Client: Which surface does this minibinder cover? The target is small ribosomal subunit protein eS17, from the TACK group.

Target: MARLRMIAEELLRRYPDRFTTDFEHNKRALEELVEAESKYVRNALAGYITRYMRRISAAAEAASPSEPGEEAGGSEAGAAST

Starting binder: QSLWEKIFEEMSDKELDVFFLRVESILSFLKKNGEPISPDHAAKIAYAMFKVEKRGGSLGLEDARLFSPEEPIDEFIREINN

Predicted complex (target, then binder):
């Protein structure tokens, strides 16, 4: 529930350099960082961390002033607005 | 692609909150009834419920108990939608 999300957020805060956008990488990192977890908990944490990492990566790319909407059509900007 | 990757790719944040609540409810209910299952099995059931609901159906725990942890989840969902 919210507990797994809170744990994932704490791990991201403590170990920001240990995680990537790759699910299997993050799962392996969690095996080293979190002791005595079940497969279920490890998978759930890995999923949350990967989702978070992918979201911040996508947000950073969308925020780049040299990338978004170089075309006059603005089609990529339309995908981001609503 | 693993089940956990599908879960986090297909569900919104609100749907994930419901998903984890369902996992806890399934585990609690079956434990109280003397039929404990693994958390990974409960996650498969909760994911099946999500997929059925996306197609406008409803999957109750009575039917979901028939789902084997080794059964392909897509095939199980098709069978219960008929």
């Amino acid at each position: 529930m919210a507990r797994l999300r809170m744990i994932a957020e704490e791990l991201l805060r403590r170990y920001p350099d240990r995680f990537t956008t790759d699910f299997e990488h993050n799962k392996r990192a969690l095996e080293e960082l979190v002791e005595a977890e079940s497969k279920y908990v490890r998978n759930a944490l890995a999923g949350y961390i990967t989702r978070y990492m992918r979201r911040i990566s996508a947000a950073a790319e969308a925020a780049s002033p040299s990338e978004p909407g170089e075309e006059a059509g603005g089609s990529e900007a339309g995908a981001a607005s609503t | 692609q693993s089940l956990w990757e599908k879960i986090f790719e297909e569900m919104s944040d609100k749907e994930l909150d419901v998903f984890f609540l369902r996992v806890e409810s399934i585990l609690s209910f079956l434990k109280k009834n003397g039929e404990p299952i693994s958390p990974d099995h409960a996650a498969k059931i909760a994911y099946a419920m999500f997929k059925v609901e996306k197609r406008g159906g409803s999957l109750g725990l009575e039917d979901a108990r028939l789902f084997s942890p080794e059964e392909p989840i897509d095939e199980f969902i098709r069978e219960i939608n008929n």

Consultant: A mostly helical face, with a hydrophobic patch around target F23, Y40, A44, G47 and Y48, bordered by arginines. Binder W4, F8 and F20 lie against the patch, V23 and P39 touch target Y40, and binder D13 forms salt bridges with target R51 and R55. All structures here are computed, and every binding verdict rests on a predicted interface, with nothing measured.

Client: Take that as the template, the best design so far. What happens with D13->L and L16->V?

Consultant: Computed binding goes down sharply, and the variant has no reliable pose. Leucine cannot replace the charge that binder D13 offers target R51 and R55, while valine has less reach than L16, which rests against R51. Either loss could matter.

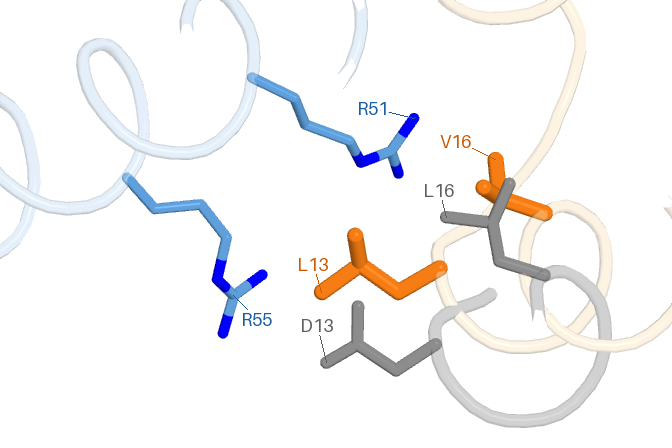
Binder changes D13->L and L16->V beside target R51 and R55, with old side chains gray, new ones orange and target residues blue. Only one of the repeated predictions is pictured each time, with dashes for its possible hydrogen bonds; a bond that most other predictions lack is treated as absent in the text.

Client: And M11->S, D13->E, F20->V and D40->N together?

Consultant: They are strongly disfavored by the calculation, which cannot place the binder with confidence. D13->E keeps its charge, M11 bonds to target R51 through its backbone, and D40 only grazes the target. I suspect F20->V, which removes a ring contacting target L4, Y40, A44 and Y48, but nothing isolates it.

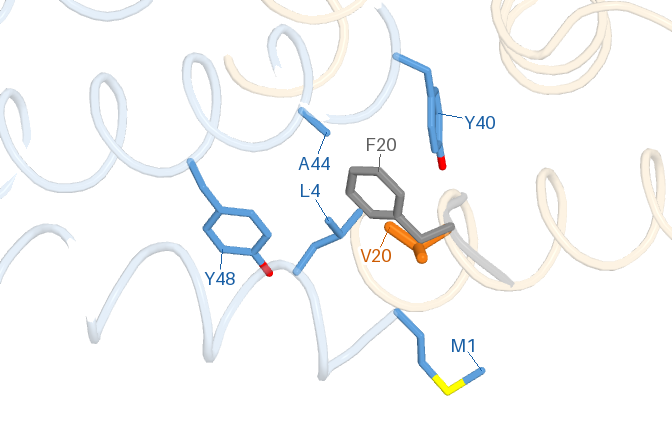
F20->V laid onto the template's pose, with target M1, L4, Y40, A44 and Y48.

Client: What about E5->L with F8->V, in the first helix?

Consultant: The modelled interface deteriorates. Binder F8 lies across target A44, G47 and Y48, with a backbone hydrogen bond to R51; valine gives these up and touches target F23. L5 ends a likely repulsion from target E24 but hardly reaches F23, and binder F20 loses target Y40. The lost packing probably outweighs any electrostatic relief.

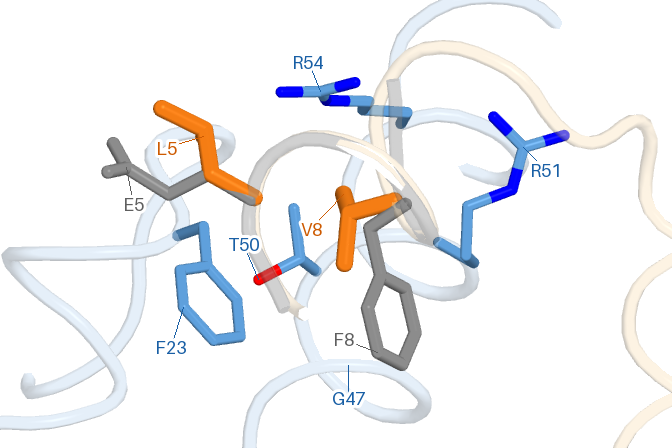
F8->V and E5->L, with the old binder laid onto the new pose, near target F23, G47, T50, R51 and R54.

Client: Suppose the changes are F8->R and V23->I.

Consultant: Predicted affinity is much lower, and no dependable pose emerges. Arginine would put a positive charge on a hydrophobic patch, close to target R51. That seems more disruptive than enlarging binder V23 beside target Y40, though the two are not separated.

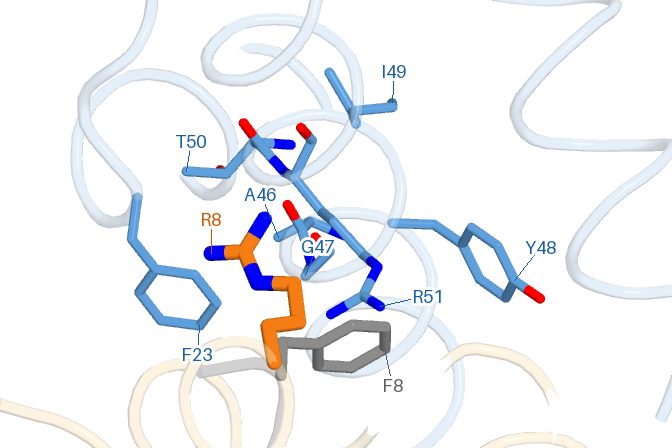
F8->R laid onto the template's pose, with target F23 and the stretch from A46 to R51.

Client: How do E24->V and S68->T in the binder fare?

Consultant: The modelled interface improves greatly, and this variant becomes the template. Neither position holds a steady contact with the target, before or after, so the effect appears indirect. Binder S2 now meets target F23, and E5 leaves the like charge of target E24 and pairs with R54. Binder L16 shifts from target R51 to M1, while D17 loses its salt bridge to target R5. Better charge matching may help, but the contacts do not explain why the binder settles differently.

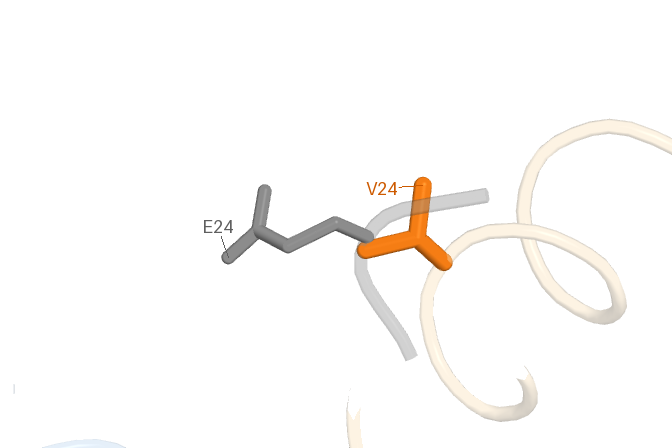
Binder change E24->V, with no target residue close enough to be drawn.

Client: On that template, what do M11->I and D13->N do?

Consultant: They are predicted to be very damaging, leaving the pose uncertain. Asparagine neutralizes binder D13, removing the charge it pairs with target R51. The branched isoleucine might also alter the loop where the backbone of binder M11 bonds to that same arginine.

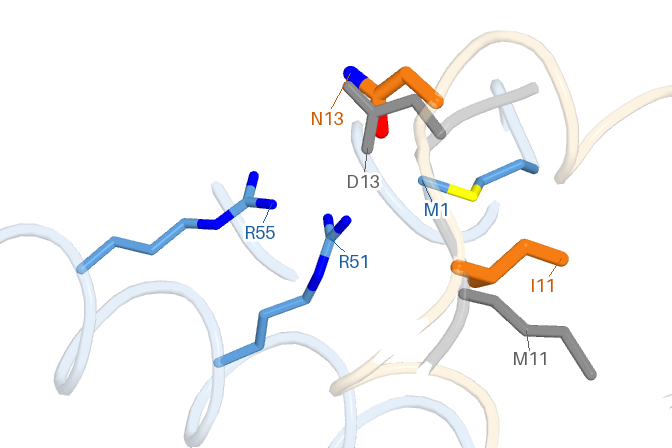
D13->N and M11->I laid onto the template's pose, with target M1, R51 and R55.

Client: Consider F8->V, M11->W, L16->I and A43->M.

Consultant: Computed binding falls a long way, with no trustworthy placement. Valine again removes the binder's ring from target A44, G47, Y48 and R51. The variant also adds bulk to the loop and beside target Y40, and reshapes the side chain touching target M1, so the blame cannot be assigned.

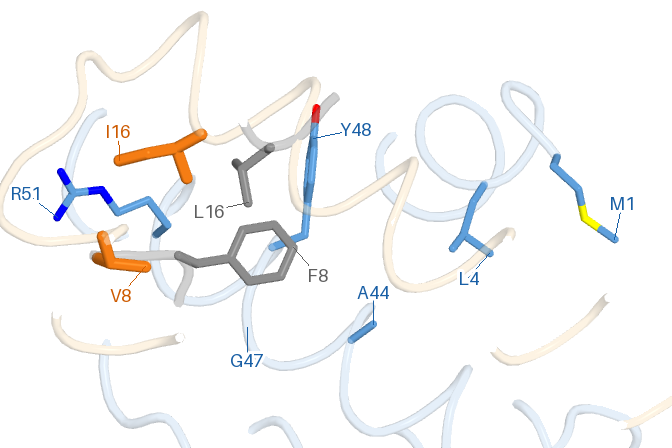
F8->V and L16->I near target M1, L4, A44, G47, Y48 and R51.

Client: What comes of E9->S with L16->I?

Consultant: Predicted affinity is far lower. Binder E9 forms a salt bridge with target R54 in the template, whereas serine makes no lasting contact. I16 rests on target R51 instead of M1, and binder D40 loses its hydrogen bond to target N43. Binder D13 picks up a salt bridge with target R55, which evidently does not compensate.

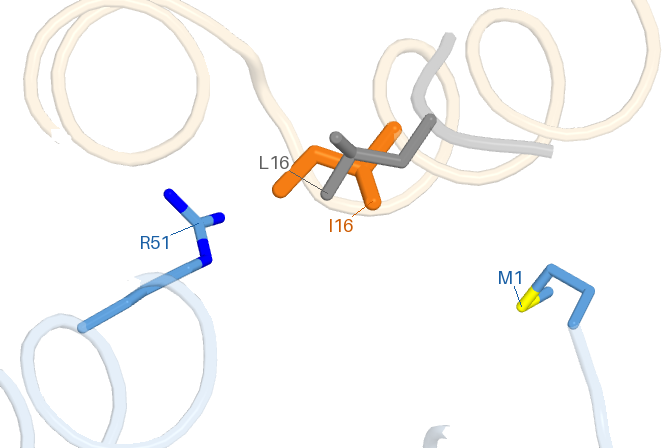
L16->I with target M1 and R51.

Client: How about E5->A, E9->H, M11->R and F20->I?

Consultant: The calculation disfavors them heavily and settles on no convincing pose. Both binder glutamates that pair with target R54 disappear, and a positive charge arrives near target R51. Isoleucine also replaces the ring spanning target M1, L4, Y40 and A44. Charge matching and packing probably both suffer.

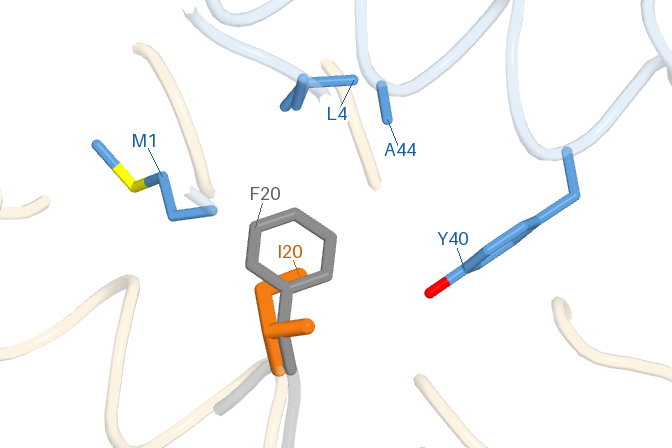
F20->I laid onto the template's pose, with target M1, L4, Y40 and A44.

Client: And the substitutions E5->Q, F8->Y, L16->V and F20->L?

Consultant: The modelled interface deteriorates severely, and the binder's position is unresolved. Each change looks mild, but glutamine cannot form a salt bridge with target R54, tyrosine brings a hydroxyl to a hydrophobic patch, and binder positions 16 and 20 both shrink beside target M1. Several small losses may add up.

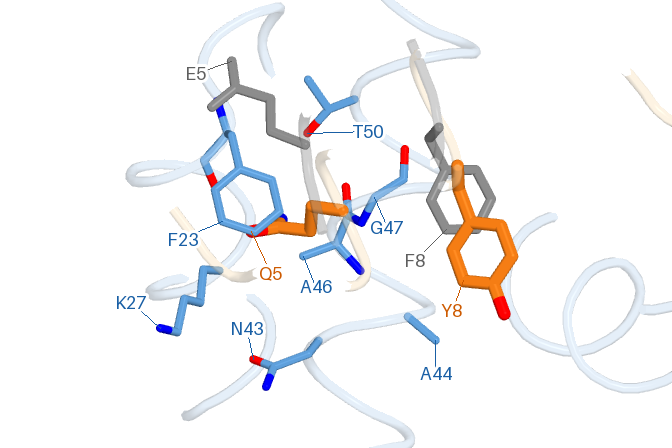
F8->Y and E5->Q laid onto the template's pose, with target F23, K27, N43, A44, A46, G47 and T50.

Client: What is the result of S2->N, F8->I, L16->Q and V23->M?

Consultant: Computed binding goes down steeply, without a credible pose. Isoleucine lacks the flat face that binder F8 presents to target G47 and its neighbors, and glutamine makes the contact with target M1 polar. The other changes alter contacts with target F23 and Y40, so the cause remains open.

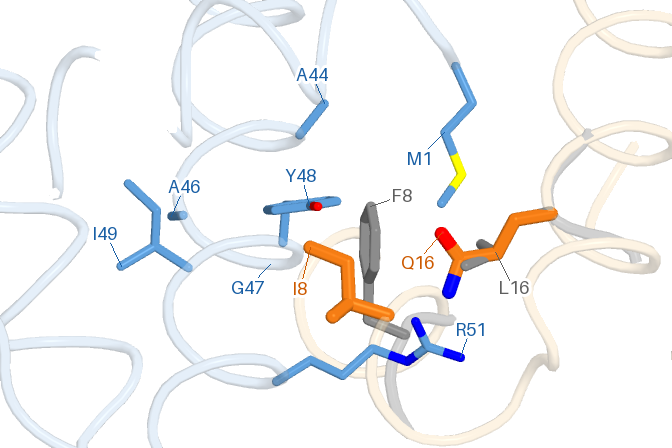
F8->I and L16->Q laid onto the template's pose, with target M1, A44, A46, G47, Y48, I49 and R51.

Client: Take E5->M, E9->Q, S12->W and V23->W.

Consultant: That set is predicted to be highly damaging, and no firm pose results. The binder keeps its aromatic residues but loses both acidic partners of target R54. The added tryptophans could also crowd target R51 and Y40, where the template has small side chains.

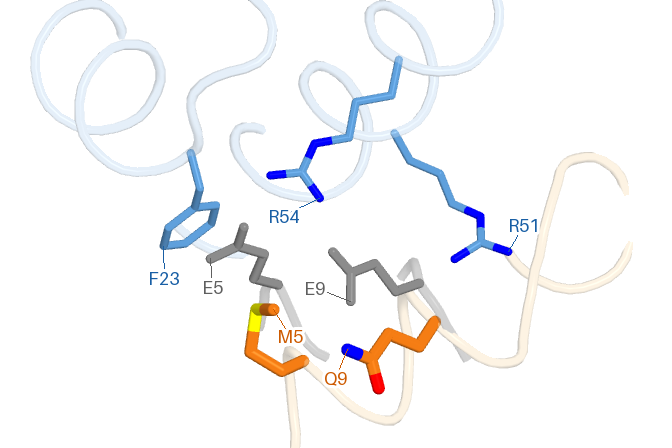
E5->M and E9->Q near target F23, R51 and R54.

Client: What if S2->M is paired with D13->N?

Consultant: Predicted affinity is again much lower. Methionine at binder position 2 still touches target F23, as serine does, while N13 holds target R51 by a hydrogen bond in place of a salt bridge. This suggests that the charge of D13 matters, although the methionine may contribute to the drop.

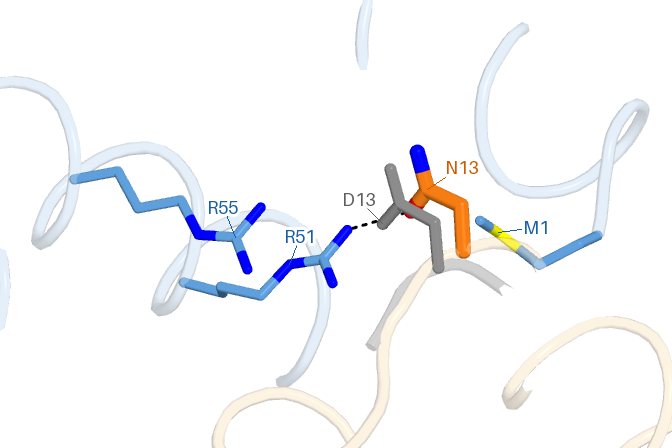
D13->N with target M1, R51 and R55.

Client: How does the binder respond to L16->E and V23->W?

Consultant: The variant is strongly disfavored by the calculation, and its placement is unreliable. An acid might seem suited to the target's arginines, but binder L16 makes a hydrophobic contact with target M1, which glutamate would serve poorly. Tryptophan may also be too large beside target Y40.

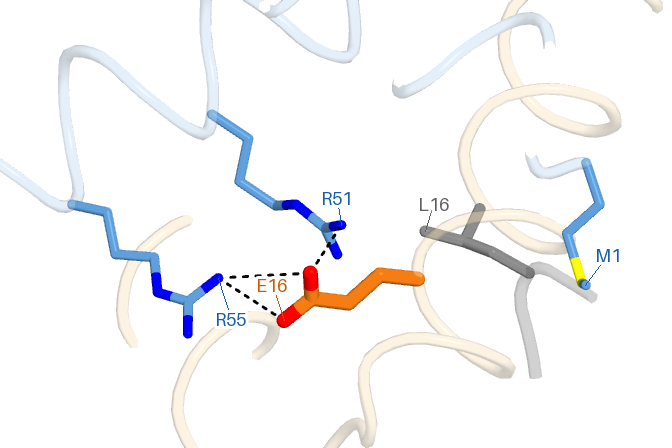
L16->E with target M1, R51 and R55.

Client: What follows from W4->R, F8->Y, D13->V and D17->E?

Consultant: The modelled interface deteriorates drastically, leaving no clear pose. Binder W4 covers target F23, Y40, N43 and A44, and arginine is a poor substitute for that broad ring. The variant also adds a hydroxyl at position 8 and removes the acid facing target R51, so W4 is not tested alone. Binder D17 only brushes target M1.

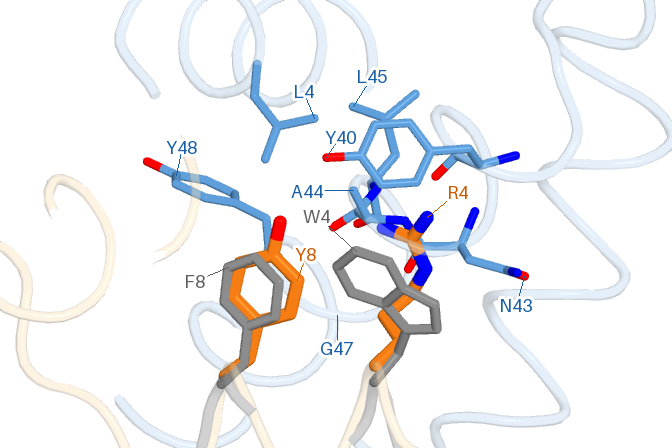
F8->Y and W4->R laid onto the template's pose, with target L4, Y40, N43, A44, L45, G47 and Y48.

Client: And L21->K, V24->E, E75->A and I80->L?

Consultant: These are predicted to be advantageous, and the variant becomes the template. None of these binder positions has a stable target contact in either design, so the contacts offer no explanation. An effect on the binder's own helices is possible. Position 24 returns to glutamate, so valine there is not required for a favorable prediction.

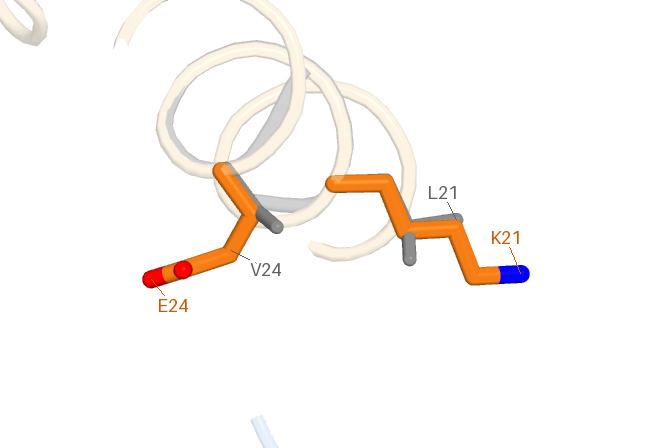
Binder changes L21->K and V24->E, with no target residue close enough to be drawn.

Client: From there, what do F8->I and L16->H give?

Consultant: Computed binding goes down by a wide margin. Binder I8 keeps target G47 and R51 but trades L4, A44 and Y48 for F23, T50 and R54. H16 moves from target M1 to R51. The backbones of I8 and binder S12 bond to R51, yet binder S2 loses target F23 and binder D40 loses its hydrogen bond to target N43. The binder seems to slide toward the arginines at the expense of hydrophobic packing.

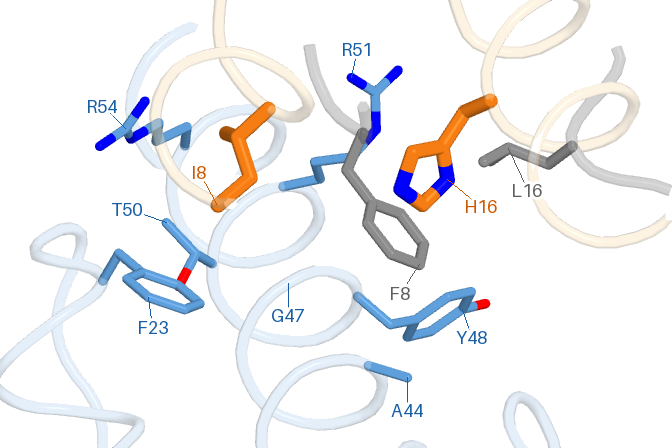
F8->I and L16->H near target F23, A44, G47, Y48, T50, R51 and R54.

Client: Which design is best overall?

Consultant: The template carrying L21->K, S68->T, E75->A and I80->L relative to the start. Its modelled interface is confident and greatly improved, although none of those positions steadily touches the target.

Final binder: QSLWEKIFEEMSDKELDVFFKRVESILSFLKKNGEPISPDHAAKIAYAMFKVEKRGGSLGLEDARLFTPEEPIDAFIRELNN

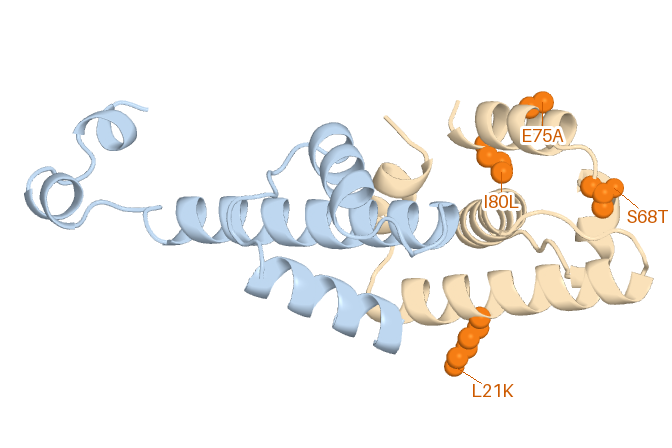
The whole final complex, with the target pale blue, the binder pale orange and side chains that differ from the start as orange spheres.

Client: So what does this target want from a binder?

Consultant: The predictions favor broad aromatic side chains on the hydrophobic patch: binder W4 over target F23, Y40, N43 and A44; F8 over L4, A44, G47, Y48 and R51; and F20 over M1, L4, Y40 and A44. Around them, they favor binder L16 against target M1, compact V23 and P39 against Y40, S2 beside F23, and D40 bonding to N43. The target's arginines call for acids, with binder D13 facing R51 and E5 reaching R54, helped by E9 in an earlier template.

The calculations argue against shrinking or charging the rings, neutralizing those acids, replacing L16 or adding bulk at V23. Because changes always come in groups, these are inferences about individual positions. Both predicted gains come from keeping the contacting side chains and changing residues outside the interface.